The binder covers a helical face of the phage gp6-like head-tail connector protein from Bacillota. A strip of nonpolar side chains runs along this face, with charged groups at its edges.

Target sequence: MALPEGLLDDVKNYVDMTWEDPESEKKLSGIIARGMAYINRIAGSEQDFTEEAKPRELLFDYVRYVRAGALDEYVKNYLPELLALQIDRKVERYADQQTPAE

Starting design, a 90-residue minibinder: MISKKEFKKLVLKQLIEILDEFGEVIEKNFSGEEFEIQMINIIAQIAAKYFKEYSKKEAKELAKEVMDGAKGSKGFKFIREKLKEMLEED

All structures and outcomes here are computed predictions, not experimental measurements.

The binder's first two helices lie over target L79, L83, I87 and V91. Alongside, binder E17, E21 and K49 form salt bridges with target K90, R41 and D88, respectively. Each candidate mutates the best binder so far, called the parent, and is compared with it. Residues belong to the binder unless marked as the target's.

## Candidate 1

The predicted binding call for F7R+F22H+I46N+K49L is a large loss. In the parent, F7 rests on target V91, F22 on target I42, L79 and L83, and I46 on target I87 and D88. All three become more polar, while leucine cannot keep K49's salt bridge. No reliable pose emerges, and any of these changes could be responsible.

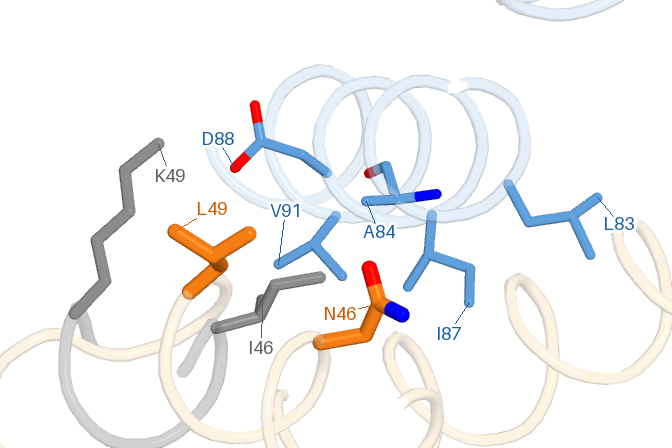
I46N and K49L are overlaid on the parent's pose near target I87 and D88, with old side chains gray, new ones orange and target residues blue. Throughout, dashed lines are the polar contacts of just the one model drawn; only those that persist from model to model count as bonds in the text.

## Candidate 2

The M1G+I18A+K28E+Q38L variant is predicted to bind better. Residue 1 trades its backbone hydrogen bond to target T99 for one to the backbone of target A95. A18 only grazes target L83 and Q86, whereas I18 lies against target L83 and I87. L38 keeps glutamine's contact with target P80, and residue 28 still has no steady partner. Elsewhere, F22 reaches target V75, suggesting that the helix settles differently, though no single mutation can be credited. This becomes the parent.

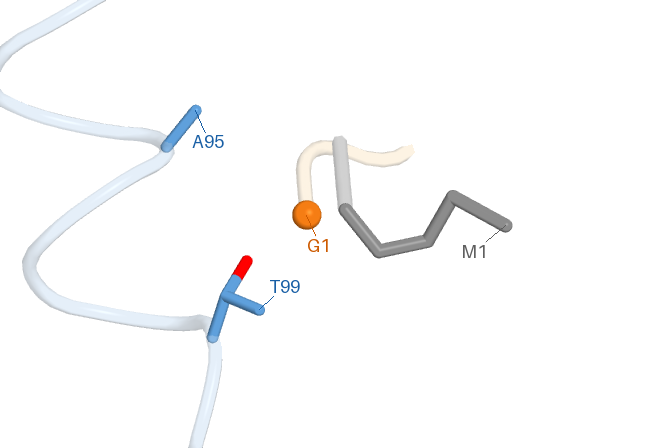
M1G is shown with target A95 and T99.

## Candidate 3

After A18L+F22H+I26E+Y50F, predicted affinity is far lower. The complex is too uncertain to read, but in the parent F22 and, lightly, I26 meet target L79. Histidine and glutamate plausibly suit that greasy spot poorly.

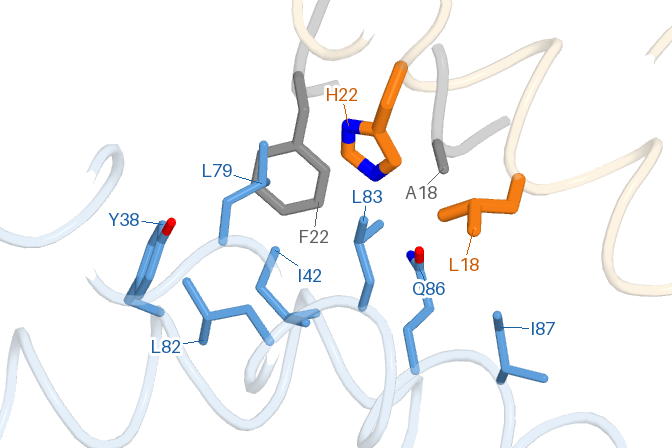
F22H and A18L are shown with target I42, L79 and L83.

## Candidate 4

If V11S+V25L is applied, binding is expected to drop sharply. The parent's V11 touches target I87, and V25 sits against target V75 and K76. Serine gives up nonpolar surface and leucine may crowd its site, but without a dependable pose both explanations are tentative.

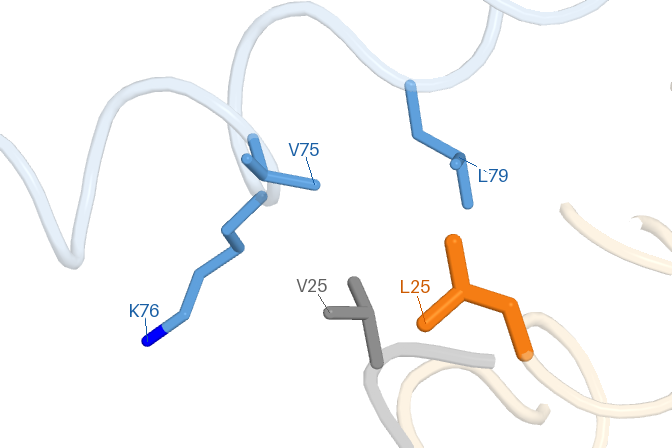
V25L is overlaid on the parent's pose beside target V75, K76 and L79.

## Candidate 5

With E6V+E17Q+I26W, the complex is predicted to form less readily. V6 stays against target Y94 but loses glutamate's hydrogen bond, and neutral Q17 gives up the salt bridge to target K90. G1's backbone hydrogen bond also disappears. W26 meets target L79 more fully than isoleucine does, apparently too little compensation.

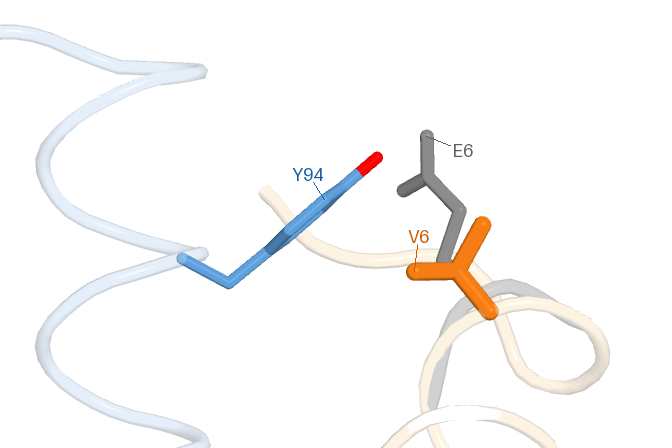
E6V is shown with target Y94.

## Candidate 6

The computed verdict on E6I+F7A+E21Y is a large loss. The new side chains cannot supply E6's hydrogen bond to target Y94, F7's ring against target V91, or E21's charge beside target R41. The binder's placement is uncertain, and these costs cannot be separated.

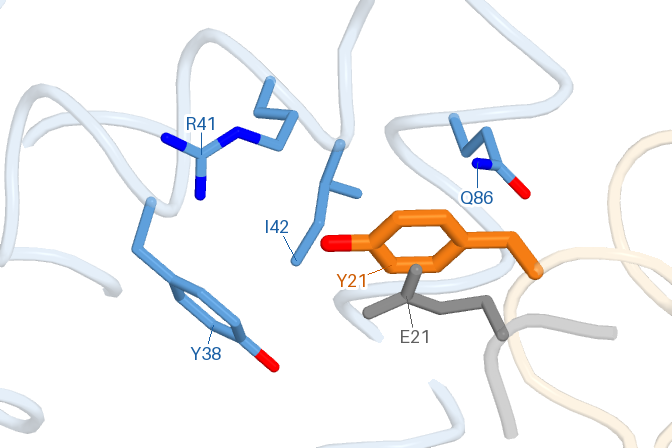
E21Y is shown with target Y38, R41 and I42.

## Candidate 7

The L10Q+E21Y+I42F variant is modelled as binding far worse. No trustworthy pose results. Besides removing the partner of target R41, it makes L10 polar where it meets target K90, V91 and Y94. A rigid ring may also fit badly where binder I42 meets target P80, L83 and A84.

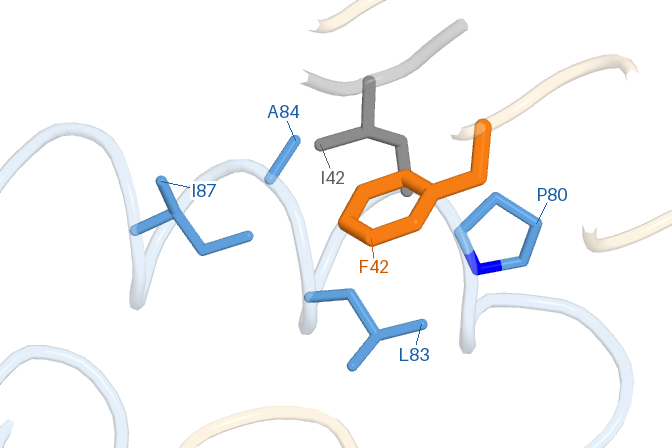
Binder I42F is shown with target P80, L83 and A84.

## Candidate 8

After F22I+I42A+I46W, computed affinity is much lower. The parent's three residues cover the nonpolar strip, including target L79, A84 and I87. Their replacements are hydrophobic too, yet yield no convincing complex, which suggests that size and shape matter here.

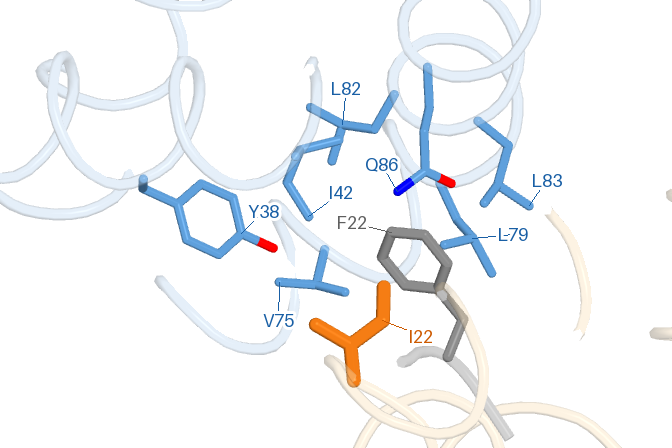
F22I is shown with target I42, V75, L79 and L83.

## Candidate 9

With V11T+E21P+F22R applied, predicted binding falls steeply. The pose is unresolved. Proline removes the charge facing target R41 and probably disturbs the first helix, while arginine would bring a charge into F22's nonpolar site.

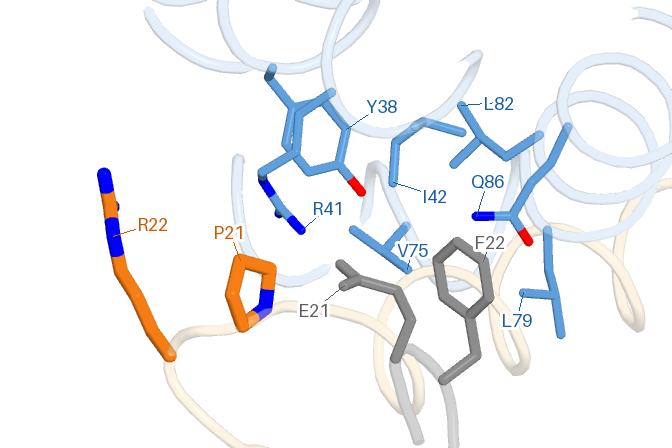
F22R and E21P are overlaid on the parent's pose near target R41, I42 and L79.

## Candidate 10

Upon I2V+N29Q, the modelled complex forms more readily. V2 keeps isoleucine's contact with target Y94. Q29, one methylene longer than asparagine, still lies against target K76 and now hydrogen-bonds to its backbone. E28 gains a salt bridge to the same lysine, so this edge may explain the improvement. Elsewhere, Y50 gains a hydrogen bond to target E92's backbone, while Q14 loses one to target Q86. Both mutations carry forward.

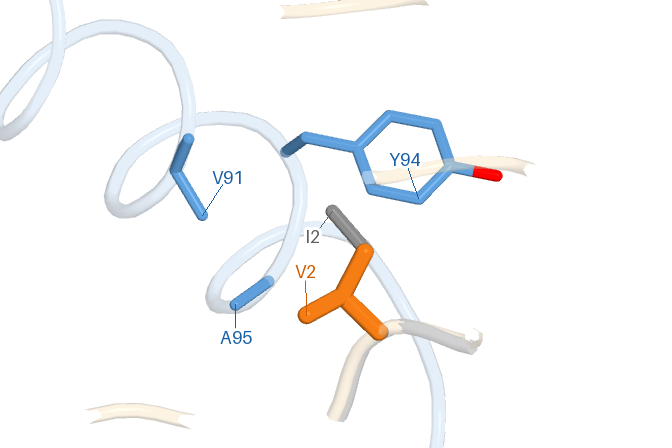
I2V is shown with target V91, Y94 and A95.

## Candidate 11

The predicted call for E6Q+Q14L+E17D is a gain. L14 keeps glutamine's contacts with target I87 and K90 and exchanges target Q86 for V91, plausibly a better match to the nonpolar strip. The shorter D17 retains the salt bridge to target K90 and also nestles against it. These changes seem to outweigh residue 6's lost hydrogen bond to target Y94 and F7's lost contact with target V91. This is the new parent.

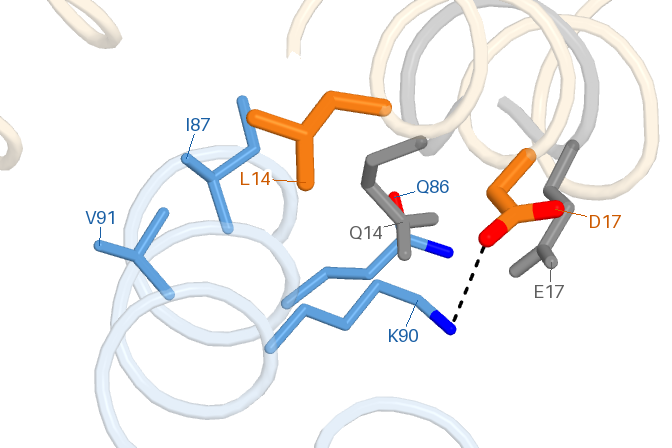
Q14L and E17D are shown with target I87, K90 and V91.

## Candidate 12

The V2I+A18P+I43R variant is expected to bind far worse. V2I merely restores an earlier residue beside target Y94. With no reliable pose to inspect, the likelier culprits are proline within the first helix and arginine where I43 meets target I87.

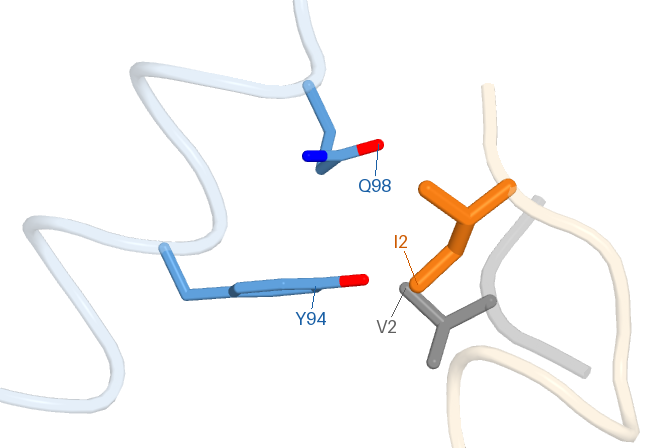
V2I is shown with target Y94 and Q98.

## Candidate 13

After D17E+A18L+Q29K+E53D, predicted affinity is far lower. The binder cannot be placed with confidence. K29 might repel target K76, which Q29 touches. Other contacts explain little: residue 53 has no steady partner, and the starting design accommodates both E17 and a bulky residue 18.

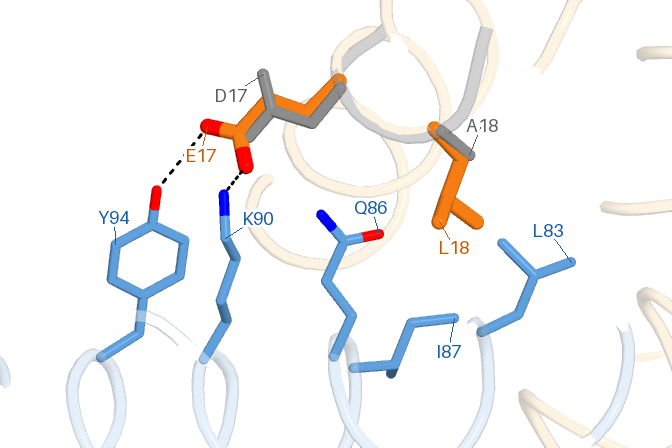
D17E and A18L are shown with target L83, Q86 and K90.

## Candidate 14

If F22H+Q29D is applied, binding is expected to fall sharply. The parent's F22 nestles among target I42, V75, L79, L82 and L83. Once again, a candidate with polar histidine here has no dependable pose. That points to F22H, although shortening Q29 beside target K76 may contribute.

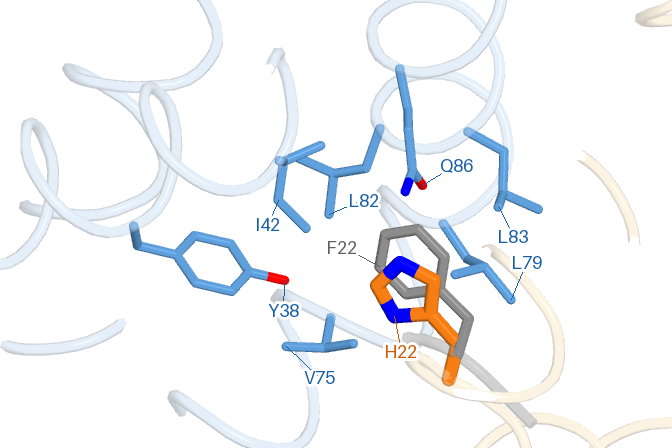
F22H is shown with target I42, V75, L79, L82 and L83.

## Candidate 15

With Q6G+L38F+I42L+K49R, the complex is predicted to form far less readily. F38 keeps the contact with target L83, and R49 the salt bridge to target D88. However, L42 only skims target I87, whereas isoleucine rests on target A84 and I87. Residues 2 and 6 leave target Y94, F30 leaves target L79, and M39 leaves target L83, suggesting a looser fit throughout.

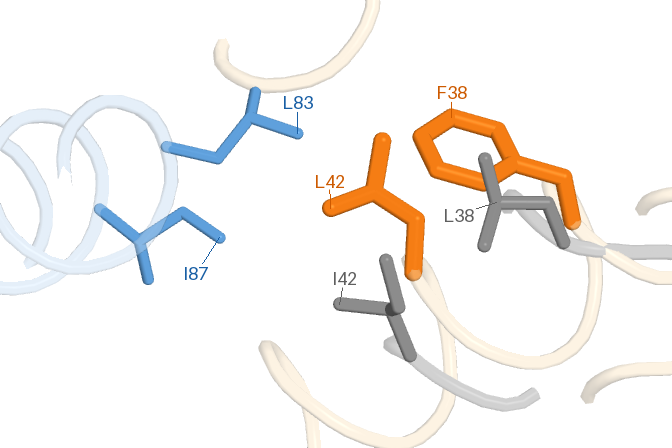
I42L and L38F are shown near target L83 and I87, with the parent overlaid on the new pose.

## Candidate 16

The computed call for D17T+K49M is a loss. T17 moves from target K90 to target Q86, and M49 hardly reaches target D88. Both salt bridges vanish, which probably outweighs Y50's new contact with target A95.

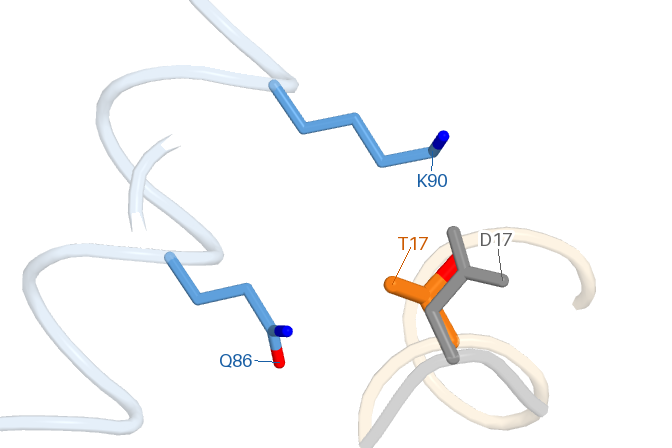
D17T is shown with target Q86 and K90.

## Candidate 17

The G1S+L14I variant is predicted to bind about the same. Residue 1 only brushes the target either way. I14 keeps target I87 and K90 but misses target V91, and L38 slips off target L83, apparently at little cost. The parent stays.

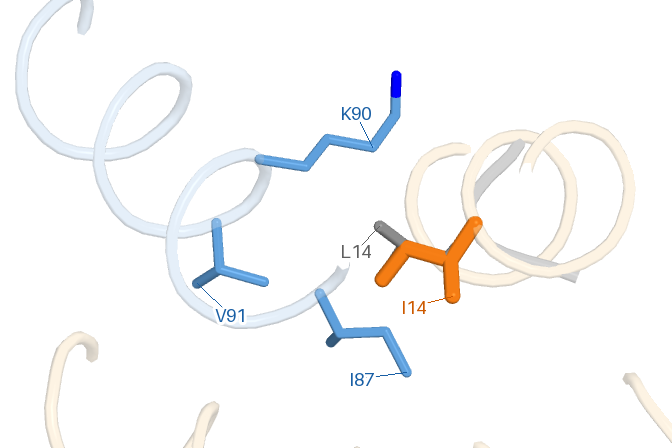
L14I is shown with target I87, K90 and V91.

## What the target wants

The best design is candidate 11, predicted to bind far better than the start. It carries M1G+I2V+E6Q+Q14L+E17D+I18A+K28E+N29Q+Q38L, and its interface is modelled with confidence.

Final sequence: GVSKKQFKKLVLKLLIDALDEFGEVIEEQFSGEEFEILMINIIAQIAAKYFKEYSKKEAKELAKEVMDGAKGSKGFKFIREKLKEMLEED

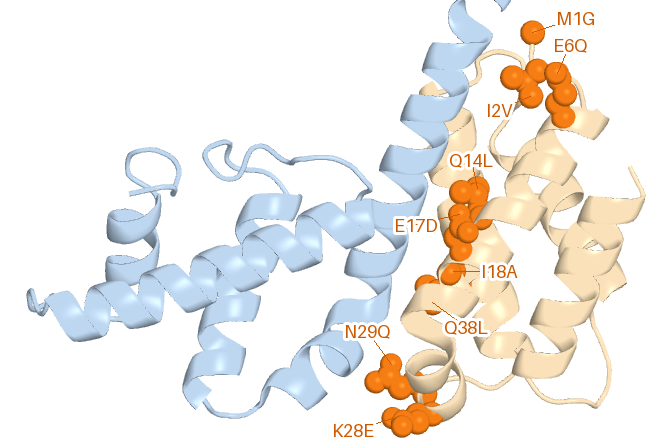
The final complex is shown with the target pale blue, the binder pale orange and side chains that differ from the start as orange spheres.

The predictions favor a closely fitted nonpolar center: phenylalanine at binder 22 among target I42, V75, L79, L82 and L83, leucine or isoleucine at binder 14, and isoleucines at binder 42, 43 and 46 around target I87. Binder V2, L10, Y50 and F51 extend this cover toward target V91 and Y94.

At the edges, they favor complementary polar groups: acids at binder 17, 21 and 28 facing target K90, R41 and K76, lysine at binder 49 facing target D88, and glutamine at binder 29 beside target K76.

They disfavor polar or substantially reshaped side chains in the center, prolines in the first helix, and neutralized salt bridges. Because every candidate combines mutations, these preferences for individual positions remain inferences.